Scientist: The target is the bacterial protein MmcQ: MDKTALFTWLDQRFSTKPEYLFKKHPEYAVFRHLKNKKWYALYMEVYPSVFNIDKQETWPILNVKLNPELIELLRLQPGYYPAYHMNKNYWLSIHLTAITLEELIPLIEESYYLTMEKRKK

The starting nanobody is: EVQLVESGGGLVQPGGSLTLSCAASGFTVSTHTMAWYRQAPGKKRELVAGVLLTGDTVYMDSVKGRFTISRDNAKNSVYLQMNSLRAEDTAVYYCAALIGSPTFKSYWGQGTLVTVSS

Structure prediction before any mutation:
Amino acid sequence: MDKTALFTWLDQRFSTKPEYLFKKHPEYAVFRHLKNKKWYALYMEVYPSVFNIDKQETWPILNVKLNPELIELLRLQPGYYPAYHMNKNYWLSIHLTAITLEELIPLIEESYYLTMEKRKK
Amino acid sequence: EVQLVESGGGLVQPGGSLTLSCAASGFTVSTHTMAWYRQAPGKKRELVAGVLLTGDTVYMDSVKGRFTISRDNAKNSVYLQMNSLRAEDTAVYYCAALIGSPTFKSYWGQGTLVTVSS
């Protein structure tokens, strides 16, 4: 999935713009809720060596928050890796070139749902 | 209301076979990642097998070659064919809907007991 297409889709779907919060990594983009300011996605460009994969080019990676059971299942597939920079029990790193938009959308929507402000009981 | 109802558990001898069924209502199984998990007494619940939105299947190593997950869209059901059963396969087996539109939560059945014993 292309970076520009992803960022356009996030803007259209959730009205969220990328926030560039990392001086050492100006390409990293945070996507967060306006109200509670929680992150629901983190875009990165990383060498795959962070996943013990020997490749010379950076990969576009999206971190999303998911149910641990879904993480357990997905990390058995190519394109899904233990989260870089985030809690591996609740976040997953997704190699954006390896999966389609149709596969990605439900994962981003779950992350958005899991990080949104919940109704008080 | 979303419901998942498992059936097909029972007592079987080592080397035997069982087919577990999971009937879904309140959503369409083809729009969800569907999976089977199991929990043996005193152990953590673990993944057994899954079928992704793409139709691709995944299996834990200990069941590869023995278990087959399948999805029947016409019956809105998911199946787990279990062959060459071993004592270590004894557990409560749970059907789960992990992700898909319009739900953003996982849904779980009540479970069905599989006992593999001489």

Colleague: All the structures and binding effects here are computed estimates, and confirming them would take experiments.

Scientist: With residues numbered sequentially along each chain, the first step is T103I, in the binder's CDR3. What does it do?

Colleague: Predicted binding is essentially unchanged. Neither threonine nor isoleucine keeps a steady contact with the target, so the added hydrophobic surface seems to go unused. The starting sequence remains the working design.

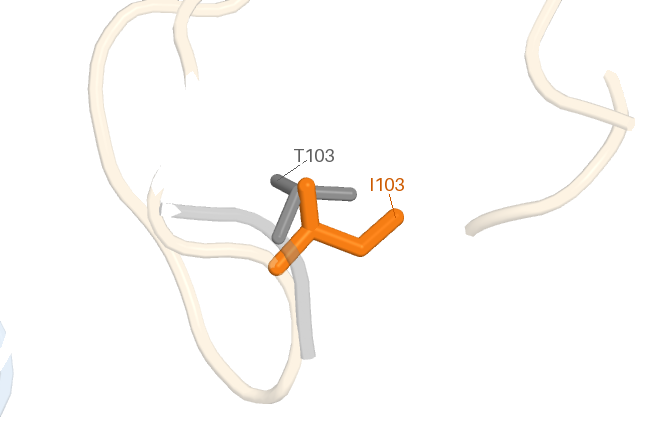
The T103I swap, with the old side chain gray and the new one orange; target residues, blue in close-ups, are too distant to appear here. Only one of the repeated predictions is pictured each time, with dashes for its possible hydrogen bonds; only those that persist from model to model count as bonds in the text.

Scientist: What about D56T in CDR2 together with L98G in CDR3?

Colleague: That is a far poorer predicted binder, with no reliable placement on the target. The binder's Asp56 only grazes target Gln77, whereas its Leu98 rests against target Glu69, Leu70 and Leu73. Glycine would remove that packing and loosen the backbone, which makes it the likelier cause, though the two swaps are not separated.

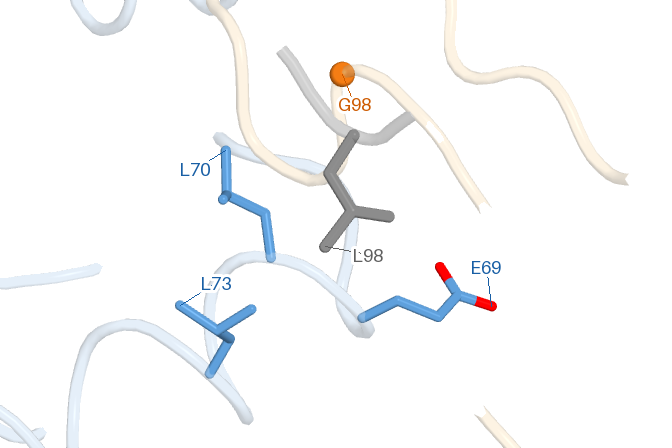
L98G laid onto the earlier pose, beside target Glu69, Leu70 and Leu73.

Scientist: And L98E with K105T, both in CDR3?

Colleague: The calculation strongly disfavors the pair and again finds no trustworthy pose. The binder's Lys105 has no lasting contact to lose. Glutamate at 98 would put a negative charge beside the target's Glu69 and two leucines, plausibly a poor match, although a contribution from K105T cannot be excluded.

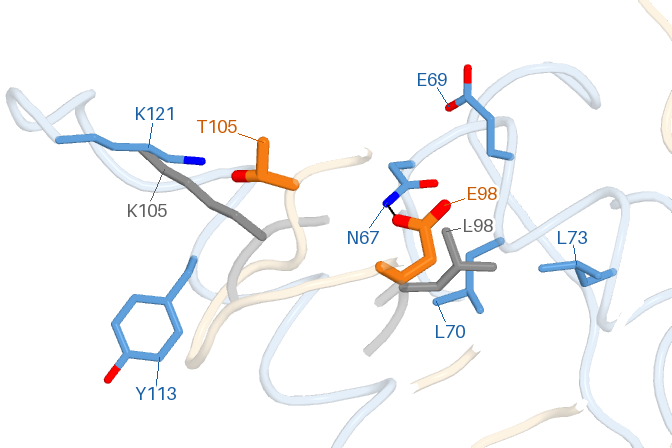
L98E and K105T, with target residues including Glu69, Leu70, Leu73 and Tyr113.

Scientist: How does L98V fare by itself?

Colleague: It is predicted to bind much more weakly, and its placement is uncertain. Valine is hydrophobic too, but shorter and branched closer to the backbone. Taken with the glycine and glutamate variants, this suggests that the site needs leucine's reach and shape as well as its nonpolar character.

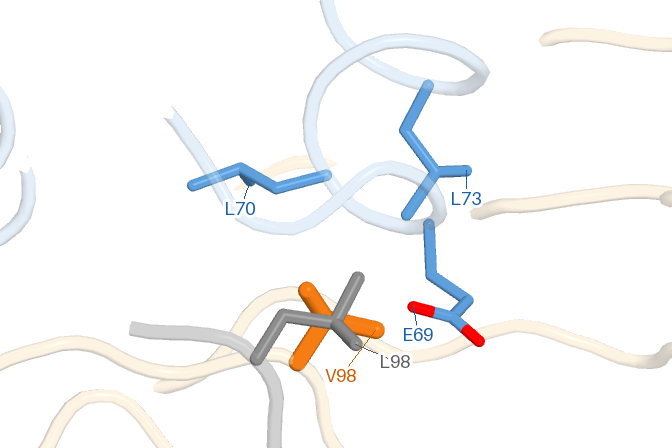
L98V next to target Glu69, Leu70 and Leu73.

Scientist: Next comes T33V in CDR1 with F104D in CDR3.

Colleague: The calculation rates it about level with the working design, so neither swap is kept. The binder's Val33 lies against target Leu73, as the similarly shaped threonine does. Its Asp104 trades phenylalanine's packing against target Glu109, Glu110 and Tyr113 for a backbone hydrogen bond to Tyr113, while its Val58 loses touch with Leu73. The gains and losses may cancel, or may simply be small.

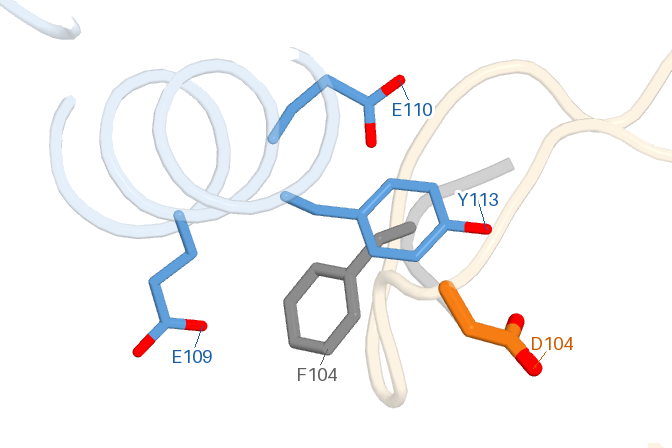
F104D with target Glu109, Glu110 and Tyr113.

Scientist: What happens with T33S in CDR1?

Colleague: It makes a poorer predicted binder. Threonine packs against target Leu73, but serine merely brushes Leu70 and Leu73, and the binder's Leu47 loses its backbone hydrogen bond to target Glu72. Since valine is tolerated in the previous pair, the methyl branch it shares with threonine probably matters more than the hydroxyl.

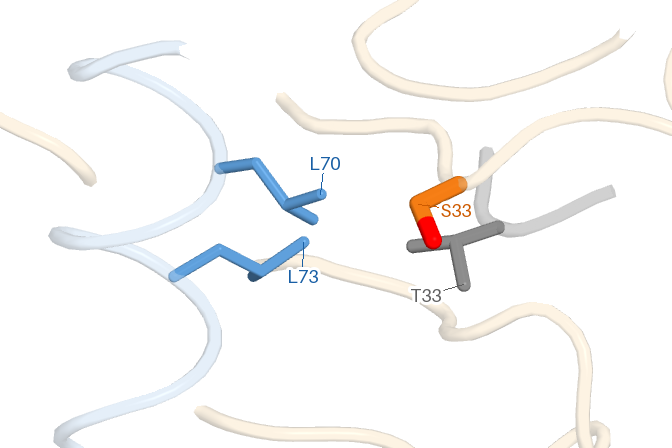
T33S beside target Leu70 and Leu73.

Scientist: And T103I combined with K105R, in CDR3?

Colleague: This pair is favored by the calculation and becomes the working design. The binder's Ile103 still has no steady partner, but its Arg105, unlike lysine, hydrogen-bonds to target Tyr113 and lies against it. Binder Phe104 leaves Tyr113 and picks up target Pro106. Arginine's flat, hydrogen-bonding tip suits a tyrosine. With T103I neutral alone, K105R probably supplies the gain, though it may depend on its neighbor.

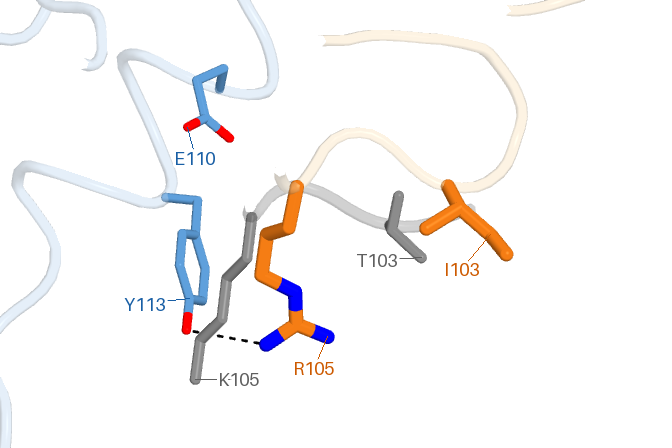
K105R and T103I with target Glu110 and Tyr113.

Scientist: From there, what does S106Y in CDR3 do?

Colleague: Predicted binding becomes far weaker, and no dependable pose emerges. The binder's Ser106 makes only glancing contact with target Asn67. A bulky ring may not fit there, but without a pose that remains a guess.

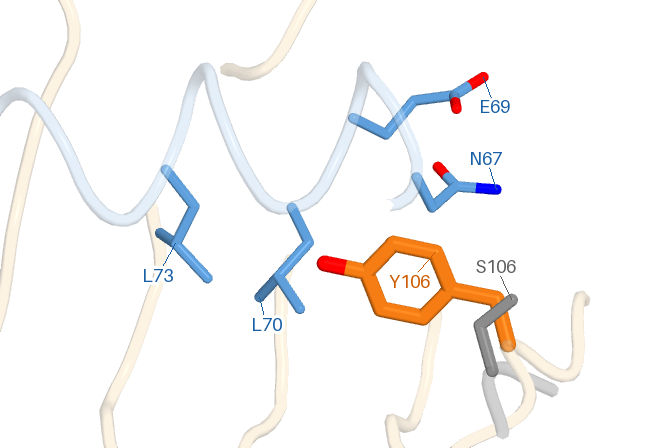
S106Y near target Asn67, Glu69, Leu70 and Leu73.

Scientist: How about F104L in the same loop?

Colleague: It makes no appreciable difference to the prediction and is not carried forward. Phenylalanine sits against target Pro106 and Glu109, while leucine just skims Glu110. Along with the aspartate variant, this suggests that the ring contributes little.

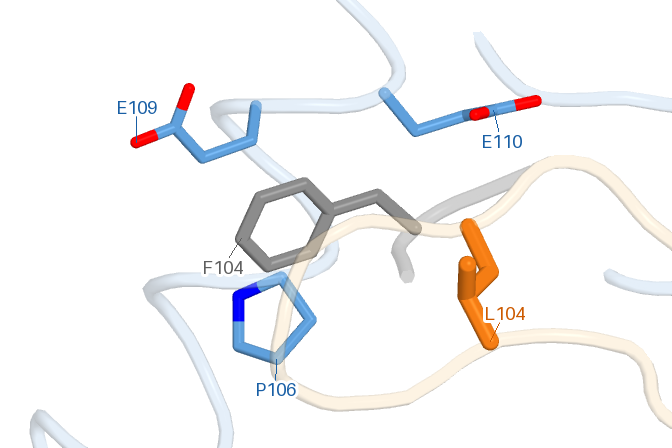
F104L with target Pro106, Glu109 and Glu110.

Scientist: The next step pairs L52H in CDR2 with G100W in CDR3.

Colleague: The result is a poorer predicted binder, docked in a different way. The binder's Leu52 packs against target Leu73 and Gln77; histidine gives up Leu73, hydrogen-bonds to Gln77 and rests on Gln77 and Pro78. At binder position 100, glycine's faint contact with target Pro106 gives way to tryptophan lying against target Glu102 and Glu103. The new contacts apparently do not make up for the original arrangement.

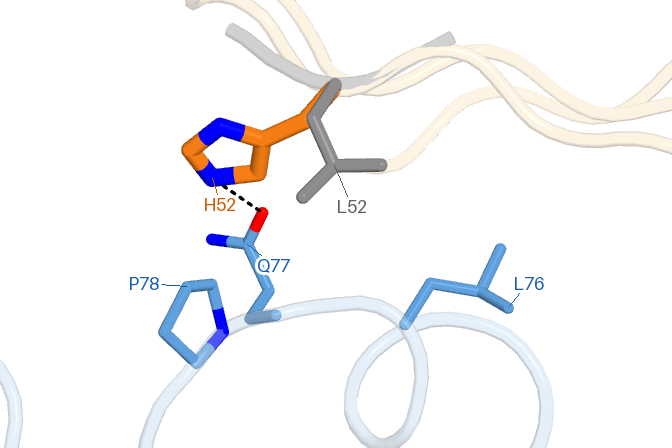
L52H with target Leu76, Gln77 and Pro78, the old binder laid onto the new pose.

Scientist: And L52H alone?

Colleague: It is heavily disfavored by the calculation. The pose changes again, with histidine against target Gln77 and Pro78 and away from Leu73. A polar ring seems a poor substitute for leucine on that hydrophobic spot. The smaller loss in the previous step suggests that G100W partly cushions it.

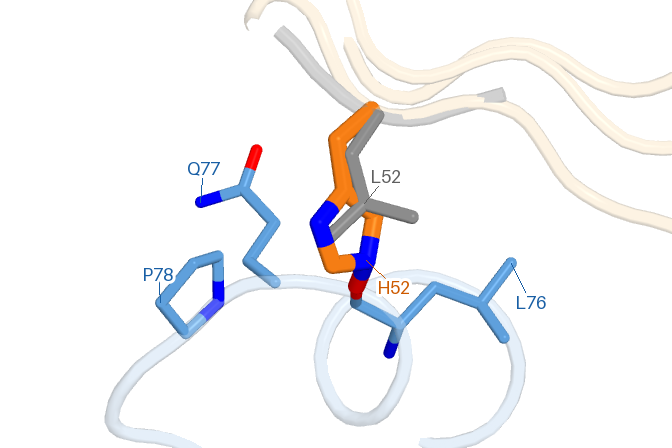
L52H alone beside target Leu76, Gln77 and Pro78, with the old binder overlaid on the new pose.

Scientist: What does V58H, also in CDR2, give?

Colleague: A much poorer predicted binder, which cannot be placed with confidence. The binder's Val58 nestles against target Leu73, Leu76 and Gln77. Histidine is larger and more polar, and either property could upset that largely hydrophobic fit.

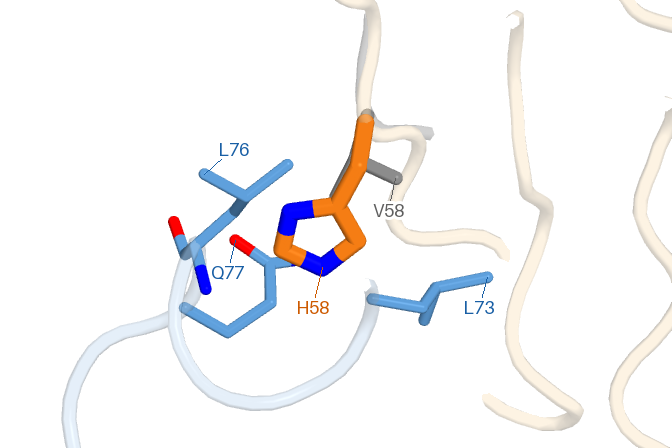
V58H laid onto the earlier pose, with target Leu73, Leu76 and Gln77.

Scientist: What about L52G with T54K in that loop?

Colleague: Together they are predicted to bind far more weakly. The binder's Lys54 forms a salt bridge with target Glu103, where threonine only packs. But its Gly52 keeps neither of leucine's contacts with target Leu73 and Gln77, and its Val58 also loses Gln77. The lost packing probably outweighs the salt bridge, though neither swap appears alone.

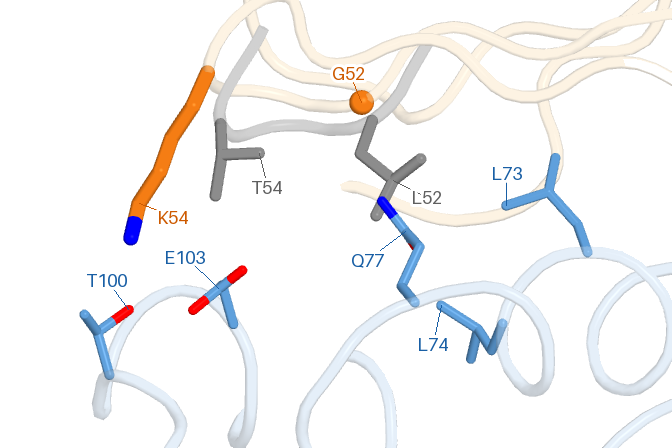
L52G and T54K with target residues including Leu73, Gln77 and Glu103.

Scientist: Back in CDR3, how does I99F do?

Colleague: The calculation disfavors it. Phenylalanine touches the same target residues as isoleucine: Leu70, Pro106, Leu107 and Glu110. Its binder neighbors rearrange, however. Leu98 trades target Leu73 for Glu69, Phe104 trades target Pro106 for Tyr113, and Arg105 stops packing against that tyrosine. The larger ring may be pushing the loop out of its preferred fit.

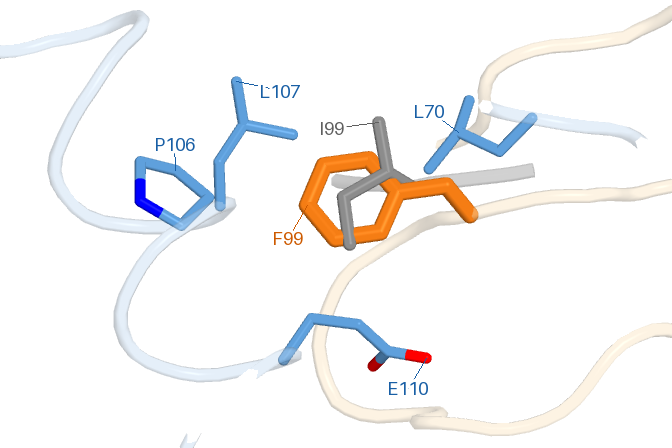
I99F among target Leu70, Pro106, Leu107 and Glu110.

Scientist: And L52W in CDR2?

Colleague: Binding is predicted to be much weaker. Tryptophan packs against target Gln77 and adds a hydrogen bond to it, but loses Leu73. Binder Val58 also loses target Leu73 and Gln77, and binder Leu98 loses target Leu70. Histidine, glycine and tryptophan all forfeit Leu73, so a medium-sized aliphatic side chain appears to suit this position.

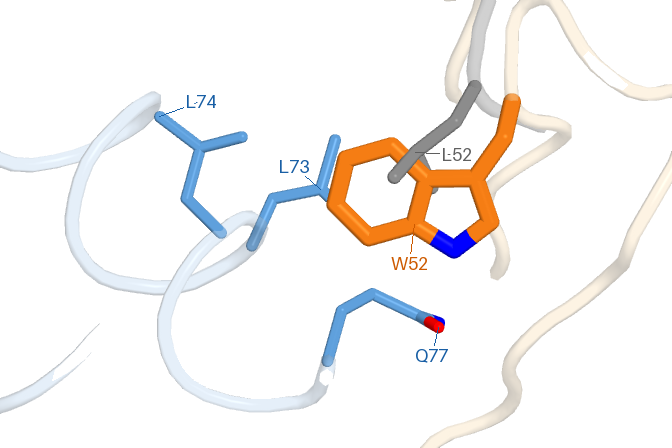
L52W beside target Leu73, Leu74 and Gln77.

Scientist: What comes of S106T in CDR3?

Colleague: It is predicted to bind more tightly and becomes the working design. Where serine hardly reaches target Asn67, threonine hydrogen-bonds to both Asn67 and Glu69 and packs against Glu69. Its extra methyl may orient the hydroxyl without tyrosine's bulk.

Other contacts adjust too. Binder Ala35 replaces Thr33 against target Leu73, and binder Leu52 gains target Leu74. Binder Tyr37 moves its hydrogen bond from the backbone of target Glu69 to Glu72, while binder Leu47 loses its backbone bond to Glu72.

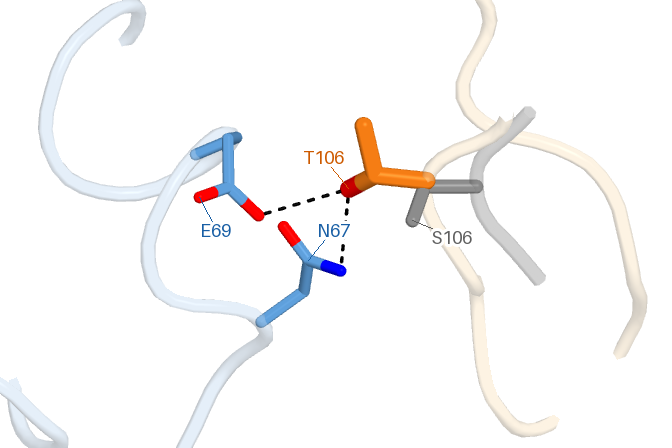
S106T with target Asn67 and Glu69, the old binder laid onto the new pose.

Scientist: And P102E in the same loop?

Colleague: That swap is strongly disfavored by the calculation. The binder's Pro102 rests on target Tyr113, whereas glutamate finds no steady partner. The pose shifts, undoing the new contacts of binder Ala35, Tyr37 and Leu52 and restoring some older ones. Proline may both brace the loop and offer the tyrosine a nonpolar face.

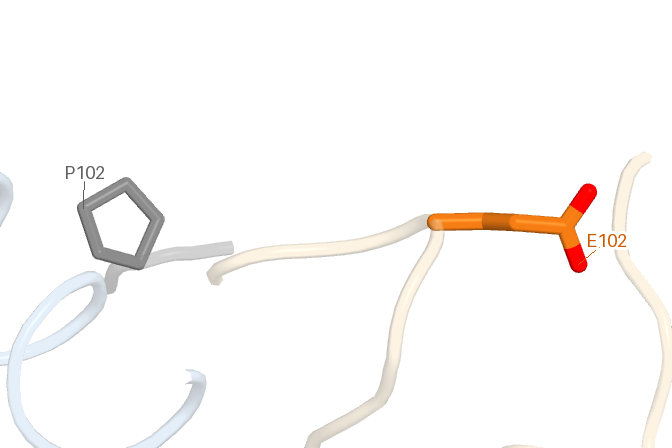
P102E with the old binder laid onto the new pose and no target residue near enough to draw.

Scientist: Which design comes out best overall?

Colleague: The one carrying T103I, K105R and S106T, a far better predicted binder than the start, with a confidently modelled interface: EVQLVESGGGLVQPGGSLTLSCAASGFTVSTHTMAWYRQAPGKKRELVAGVLLTGDTVYMDSVKGRFTISRDNAKNSVYLQMNSLRAEDTAVYYCAALIGSPIFRTYWGQGTLVTVSS

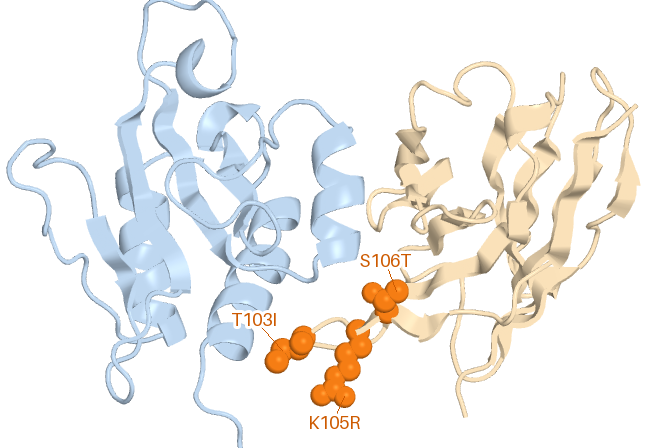
The whole final complex, with the target pale blue, the binder pale orange and the side chains changed by T103I, K105R and S106T as orange spheres.

Scientist: So what does this target want from a binder?

Colleague: The predictions favor closely fitted aliphatic side chains along the target's leucine-rich stretch from Glu69 to Gln77. In the final model, binder Leu98 meets target Glu69 and Leu70, binder Leu52 meets Leu74 and Gln77, and binder Val58 meets Leu76 and Gln77. The binder's Ala35, Tyr37, Leu47, Met60 and Trp108 extend that surface.

They also favor a compact hydrogen-bonding threonine at binder position 106, facing target Asn67 and Glu69, and proline at 102 against target Tyr113. Binder Ile103 ends up against Tyr113 and Leu114. The binder's Arg105 and Ile99 are preferred in their comparisons, though neither is among the final model's main contacts, while position 104 tolerates change.

The calculations argue against shrinking or charging binder position 98, making 52 much smaller, larger or more polar, and putting histidine at 58, aromatic rings at 99 or 106, or glutamate at 102. They also disfavor trimming 33 to serine. In these predictions, a new hydrogen bond or salt bridge does not repay losing Leu52's packing against the target's leucines.